A phenylalanine lying on a helix, with acidic residues on either side of it, marks the site studied here on a streptococcal type II toxin-antitoxin system toxin of the RelE/ParE family. The starting design was a 71-residue minibinder that met this surface mainly through its strands. All structures and binding outcomes below were computed, and none was measured.

Target sequence: MDRYKVELAPEVFEQIQSIKNYITVVLQSLVNADRTVERIFDDLERLELFPERGFDADEKVGVQLSKHVKSRGISISKGSYLAFYTIKEDEKLVYVTHLVSSKSDYASLFKL

Starting binder: MKFPIANGNGFYATEDLKIYVFKKGETRWKAVIIYRLKDNPNALKFKIFKFKAKSLSEAIEKAEYLAYLFQ

Predicted starting complex, target first:
Amino acid sequence: MDRYKVELAPEVFEQIQSIKNYITVVLQSLVNADRTVERIFDDLERLELFPERGFDADEKVGVQLSKHVKSRGISISKGSYLAFYTIKEDEKLVYVTHLVSSKSDYASLFKL
Amino acid sequence: MKFPIANGNGFYATEDLKIYVFKKGETRWKAVIIYRLKDNPNALKFKIFKFKAKSLSEAIEKAEYLAYLFQ
């Protein structure tokens, strides 16, 4: 069984920390913050298998997210977040570029 | 490497290494180890490990050892 390498842009880790901090401080739930962080990494690890099954992220956002390559996406942490990523098939590499709240106006972050 | 003491779980971060430690049961633990790739400054890799430990102290020590192996 072929596995893809999964790599993260540093901004994705920063967003994971931001999510953890929000749940800890604003929602005052360390238990839920820890569970959310754990679920995010568990779900990102699944991109090692069948990453091509992700949805068309460029279409969903309304802009091309990465220069010269199509982006795919998956739902994360019981649907609370979306992860956008690219695939380099010749290297068996998934590169996760974004993690956004599924309920936010994330498309506005990418408009000129 | 030092872990802040937390109720049942821990997190540690340096510039090149981040470690989460999650308690999953009486002796069951999970660690997520995030590290920077030297040949690509814009890439982080992570590994998830499941292991046994009798305490948070022991879990931190095992997670630090696992993190060392990925350098």

On the target, Phe41 shared a nonpolar surface with Val6, Leu8, Phe13, Val37 and Leu44, bordered by Asp34, Glu38, Asp42 and Glu45.

## F22S and L44V

Against the starting design, the F22S/L44V mutant ranked lower for predicted binding. On binder strand 3, Phe22 had packed against target Asp34, Val37 and Glu38, whereas serine only hydrogen-bonded to Glu38. On strand 5, Val44 kept Leu44's backbone hydrogen bond to target Leu8 but lost Pro10. Reduced nonpolar coverage probably mattered, although neither change was tested alone.

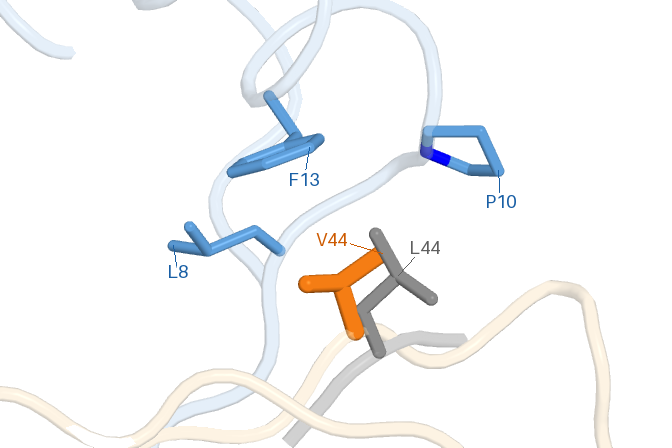
L44V beside target Leu8, Pro10 and Phe13, with the old side chain gray, the new one orange and target residues blue. Here and below, any dashes link polar atoms that lie close in one sampled model; the description keeps to bonds found in a majority of the models.

## K24L

Predicted binding after K24L was essentially unchanged. The binder's loop lysine had formed a salt bridge with target Glu38, which leucine only grazed. That bridge appeared dispensable, perhaps because binder Lys30 also paired with Glu38.

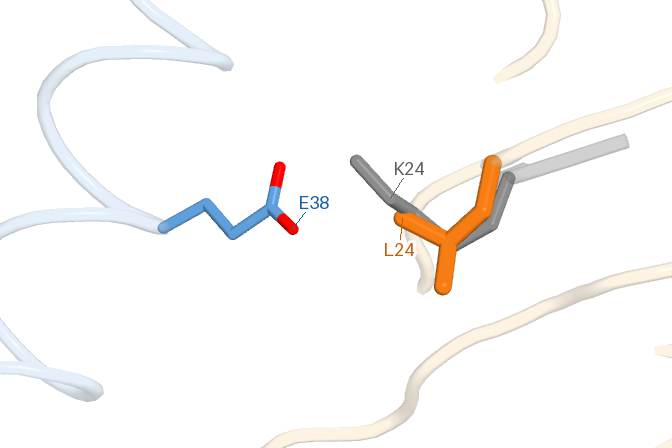
K24L beside target Glu38.

## N9Y and K30A

For N9Y/K30A, predicted affinity fell. Tyrosine on binder strand 2 lost Asn9's hydrogen bond to target Asp34, while alanine on strand 4 removed Lys30's salt bridges to Glu38 and Asp42. Either loss could have mattered along this acidic border.

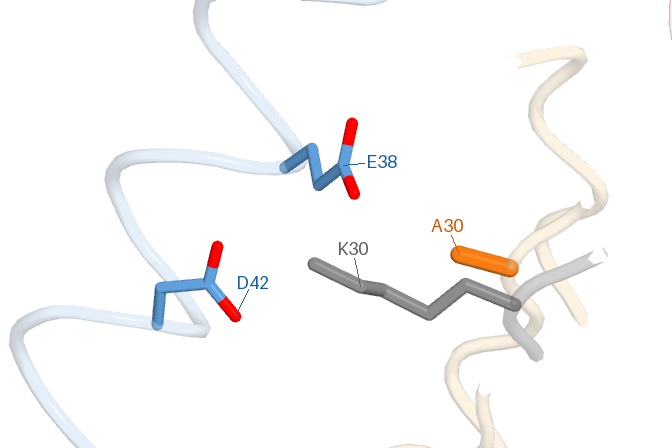
K30A beside target Glu38 and Asp42.

## K30R and F46R

The modelled effect of K30R/F46R on binding was strongly unfavorable, and the mutant could not be placed reliably. K30R preserved the positive charge, but Phe46, on binder strand 5, had packed against target Val6, Leu8, Phe41, Leu44 and Glu45. Burying a charge in that largely nonpolar patch was the likelier problem.

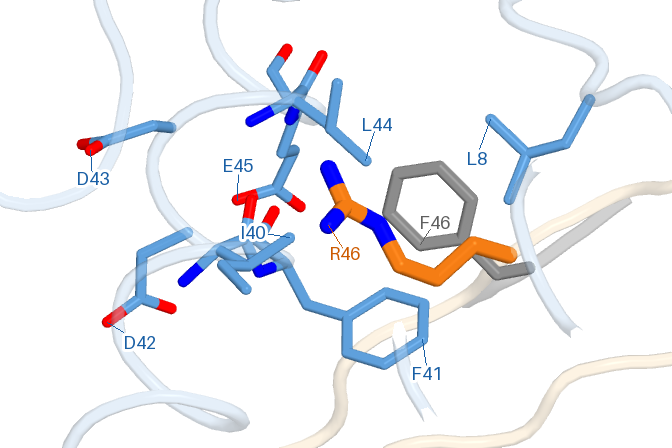
F46R laid onto the earlier design's pose, near target Leu8, Phe41, Leu44 and Glu45.

## F11I and L44Q

Compared with the best design so far, F11I/L44Q ranked far lower for predicted binding. Isoleucine on binder strand 2 lost Phe11's contacts with target Phe13 and Gln17. Gln44 kept the backbone bond but lost target Pro10, and binder Lys18 and Tyr20 also left Phe13. Broadly uncovering that ring may explain the decline.

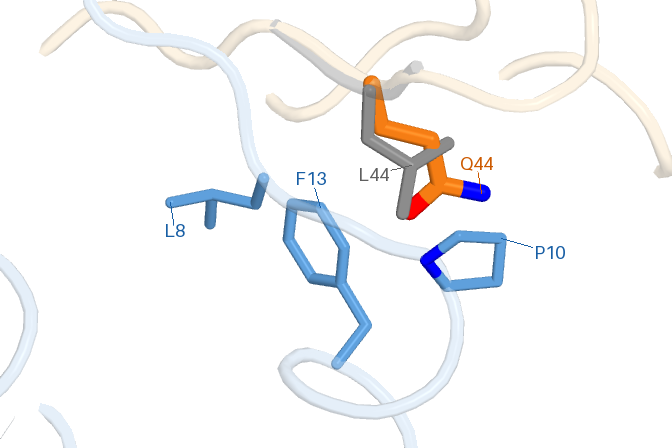
L44Q beside target Leu8, Pro10 and Phe13.

## L44H

After L44H, computed binding remained about the same. Histidine retained the backbone bond to target Leu8 and packing on Phe13, while binder Asn42 took over contact with Pro10. Binder Phe11 lost its contacts without evident cost, suggesting some redundancy around target Phe13.

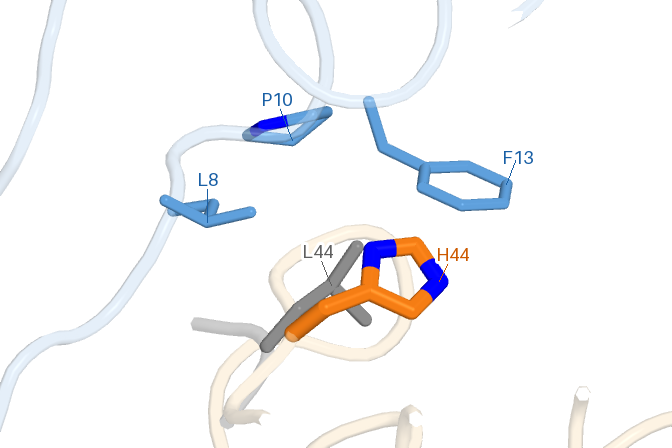
L44H beside target Leu8, Pro10 and Phe13.

## L37K

With L37K, expected affinity stayed roughly level. Leucine in this binder loop had rested against target Glu7, and lysine added a salt bridge. Such pairs often gain little because both charges must shed water.

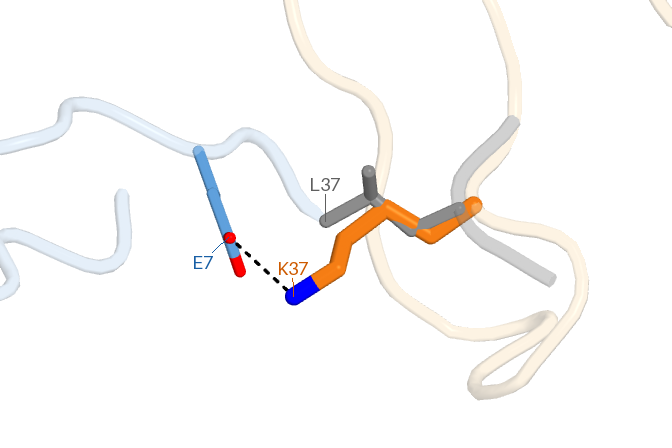
L37K beside target Glu7.

## F22K and K24E

F22K/K24E was highly unfavorable for predicted binding and yielded no dependable pose. Lysine replaced the binder ring covering target Val37, and glutamate put a negative charge where Lys24 had paired with target Glu38. Since merely losing that bridge had been tolerated, lost packing, charge repulsion or both were plausible causes.

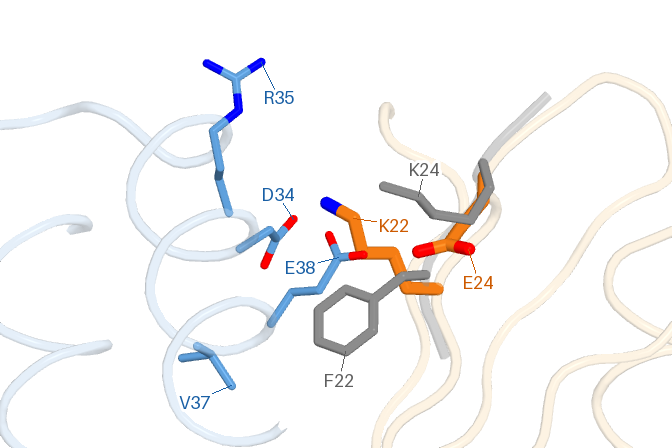
F22K and K24E near target Asp34, Arg35, Val37 and Glu38.

## Y35A and F70W

Y35A/F70W ranked above the starting design for predicted binding, and both changes were carried forward. Neither binder position, on strand 4 and the helix respectively, touched the target steadily before or after. Binder Phe11 lost contact with target Gln17, so the contacts did not explain the gain.

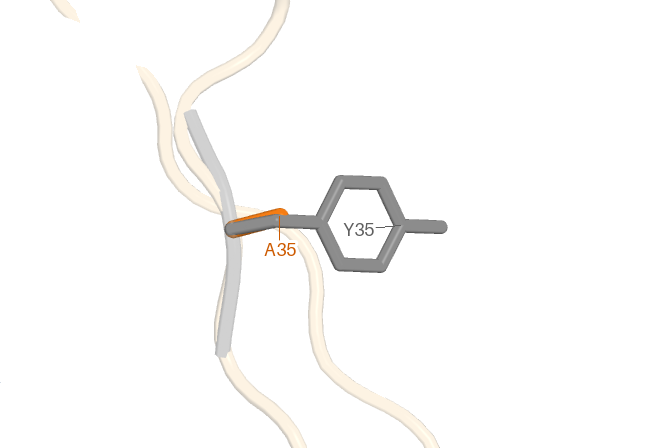
Y35A, with no target residue close enough to draw.

## A43T

Modelled binding after A43T matched that of the new best design. Threonine in this binder loop kept alanine's contact with target Glu7 and also reached Tyr95, but binder Asn42 lost its backbone hydrogen bond to Tyr95. The two effects may have cancelled.

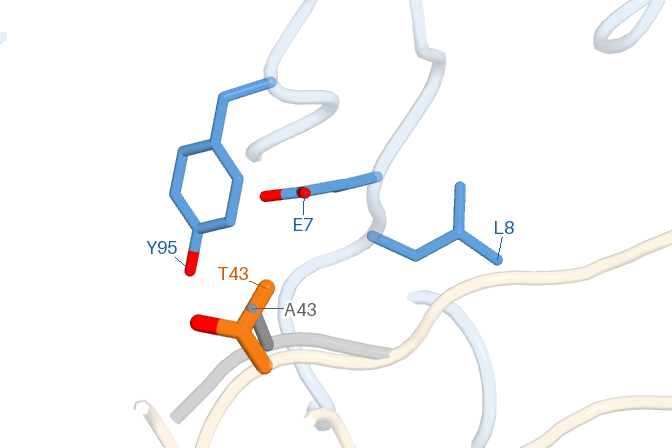
A43T beside target Glu7, Leu8 and Tyr95.

## L44F

For L44F, predicted affinity held about steady. The binder's new ring packed on target Pro10 but not Phe13, and the backbone bond to Leu8 persisted. That bond does not involve the side chain, which may explain the position's tolerance.

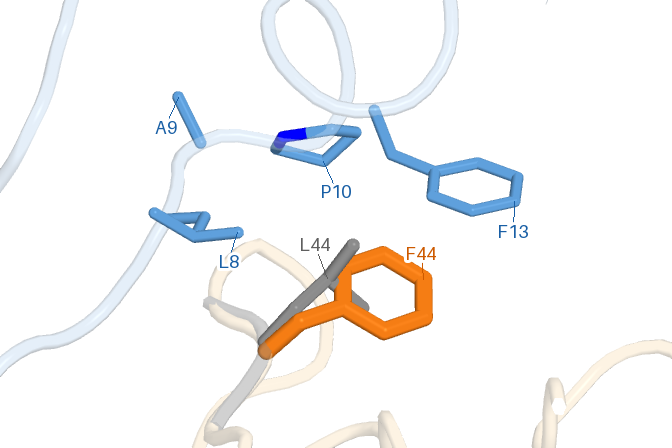
L44F beside target Leu8, Ala9, Pro10 and Phe13.

## L37N

The computed effect of L37N on binding was neutral. Asparagine exchanged the binder leucine's packing on target Glu7 for a hydrogen bond. With nonpolar, charged and polar residues all performing alike, this contact seemed peripheral.

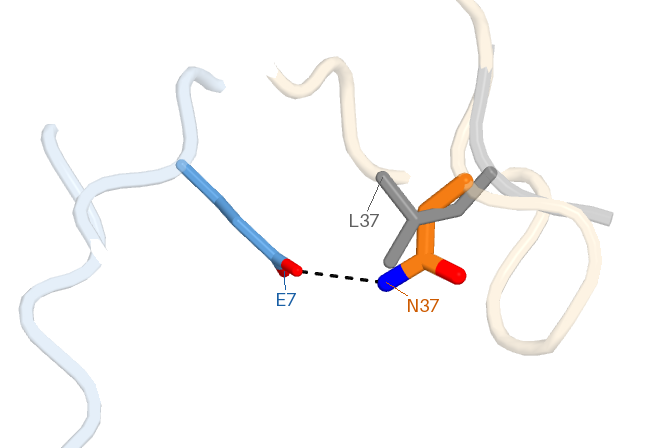
L37N beside target Glu7.

## K18H

K18H ranked about equally with the best design so far for predicted binding. On binder strand 3, histidine lay against target Phe13 as lysine had, suggesting that the charge was unnecessary. Binder Tyr20's hydrogen bond to target Gln17 and binder Ala6's contact with target Leu30 disappeared without clear penalty.

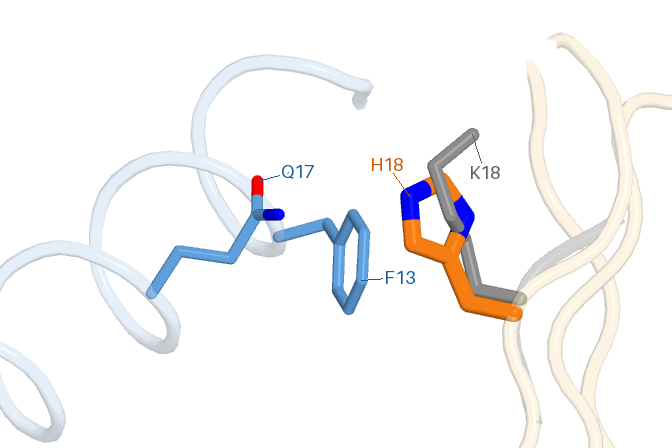
K18H beside target Phe13 and Gln17.

## L44Y and F46V

Predicted binding after L44Y/F46V was reduced. Binder Tyr44 made the same contacts as the tolerated phenylalanine. Binder Val46, however, reached only target Leu8, giving up Val6, Phe41, Leu44 and Glu45. An underfilled patch was the probable cause, although F46V was not isolated.

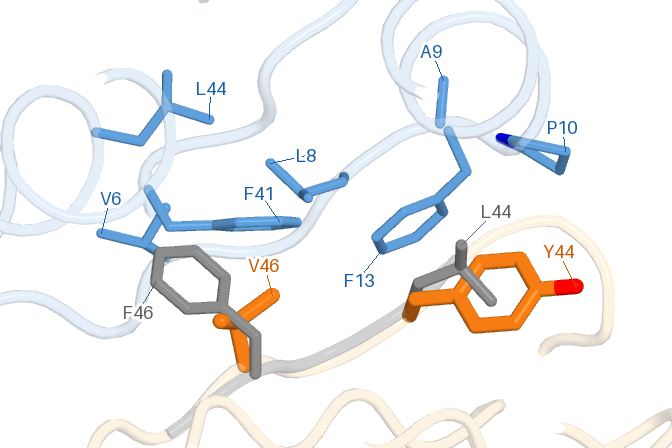
L44Y and F46V beside target Val6, Leu8, Pro10, Phe13, Phe41 and Leu44.

## N42I

Expected affinity changed little with N42I. The binder loop lost its backbone hydrogen bond to target Tyr95, and isoleucine only brushed Pro10. Binder Ala43 and Leu44 also lost contacts, to target Glu7 and Pro10 respectively, so this edge apparently contributed little.

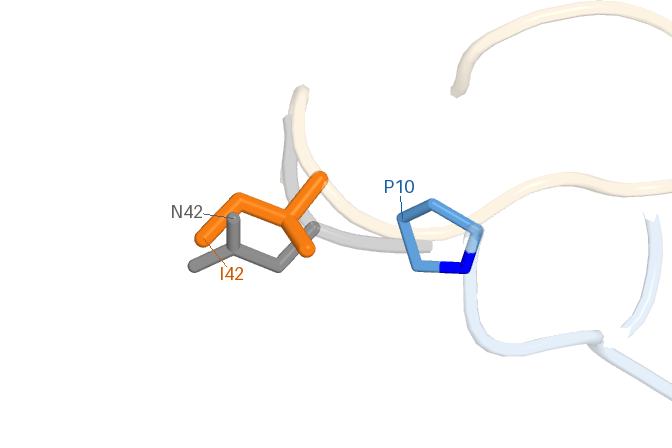
N42I beside target Pro10.

## F22P and F46Y

F22P/F46Y had a strongly unfavorable effect on modelled binding, leaving no credible pose. Proline removed the binder ring over target Val37 and, lacking a backbone NH, could have disrupted strand 3. Tyrosine brought a hydroxyl toward the nonpolar patch around target Leu8 and Phe41. Their contributions could not be separated.

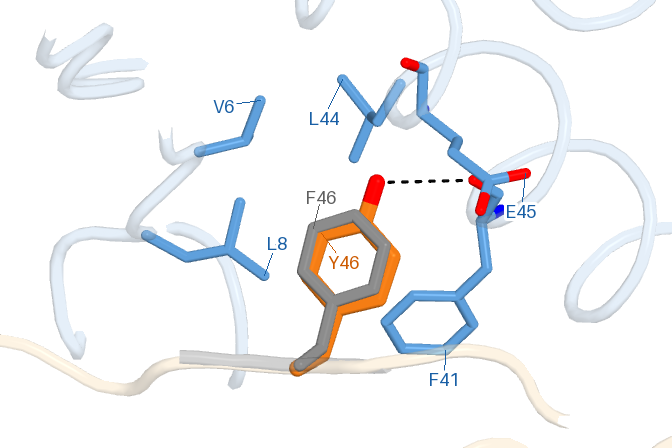
F46Y near target Val6, Leu8, Phe41, Leu44 and Glu45.

## P4D

Set against the best design so far, P4D ranked higher for predicted binding and was retained. Neither residue at this position on binder strand 1 contacted the target steadily, although binder Phe11 regained target Gln17. Removing proline may have regularized the strand, but the contacts offered no firm explanation.

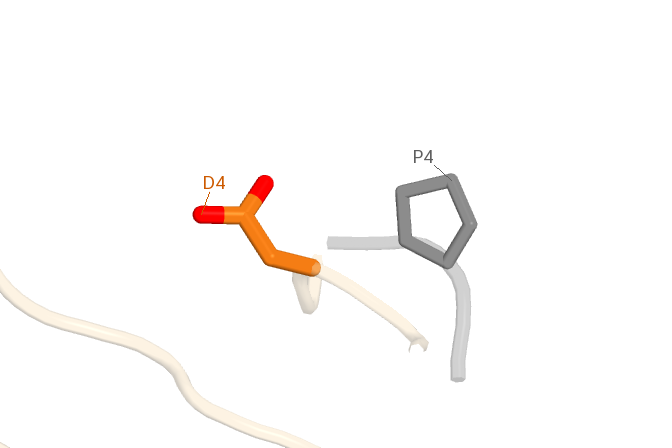
P4D, with the old binder laid onto the new pose and no target residue close enough to draw.

## A6S and K18P

For A6S/K18P, predicted affinity fell sharply. Serine on binder strand 1 scarcely reached target Leu30, where alanine had packed. Pro18 still touched target Phe13, but binder Phe11 and Tyr20 lost that ring, while binder Leu17 and Ile34 gained it. Proline may have distorted strand 3, though A6S could also have contributed.

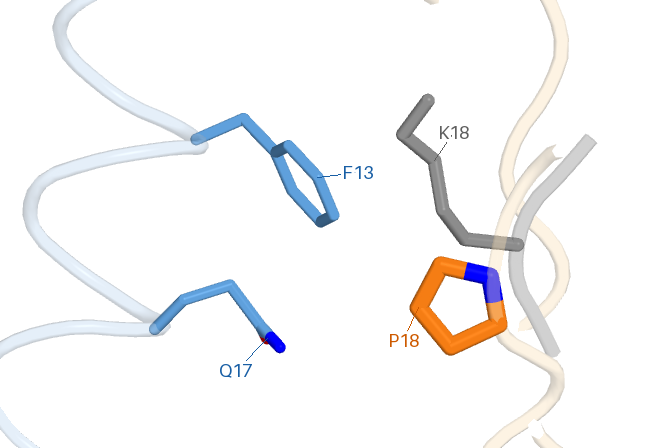
K18P beside target Phe13 and Gln17.

## What the predictions favor

The best design overall combined Y35A, F70W and P4D. It ranked far above the starting design for predicted binding, and its interface was modelled with confidence.

Final binder: MKFDIANGNGFYATEDLKIYVFKKGETRWKAVIIARLKDNPNALKFKIFKFKAKSLSEAIEKAEYLAYLWQ

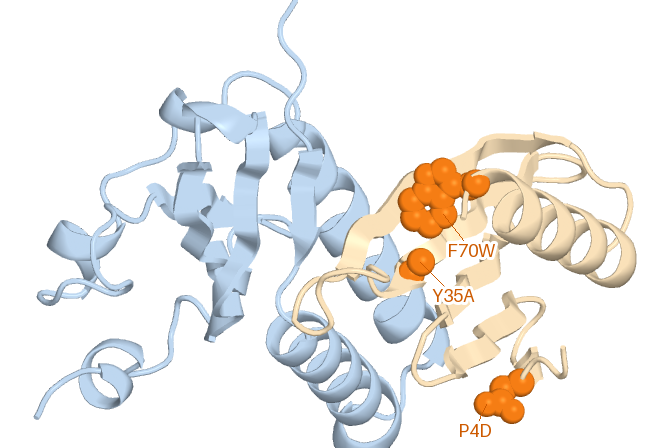
The final complex, with the target pale blue, the binder pale orange and side chains differing from the start shown as orange spheres.

The predictions favored preserving the nonpolar center of the interface, with gains coming from positions outside it. Binder Phe46 covered the target's Leu8 and Phe41 patch, supported by Val32, Ile34 and Ile48 on Phe41. Binder Phe22 covered target Val37, while Tyr20 spanned Phe13, Val37 and Phe41. Every mutant replacing Phe22 or Phe46 fared worse, though each carried a second change, so phenylalanine remained the preferred choice at both.

Binder position 44 kept its backbone bond to target Leu8 and accepted leucine, histidine or phenylalanine. Along the target's acidic border, the evidence tentatively favored keeping binder Asn9 and Lys30, while binder positions 24, 37, 42 and 43 tolerated substitution. The predictions argued against small or charged replacements for the central rings, prolines in strand 3, negative charge facing target Glu38, and broad loss of packing on target Phe13.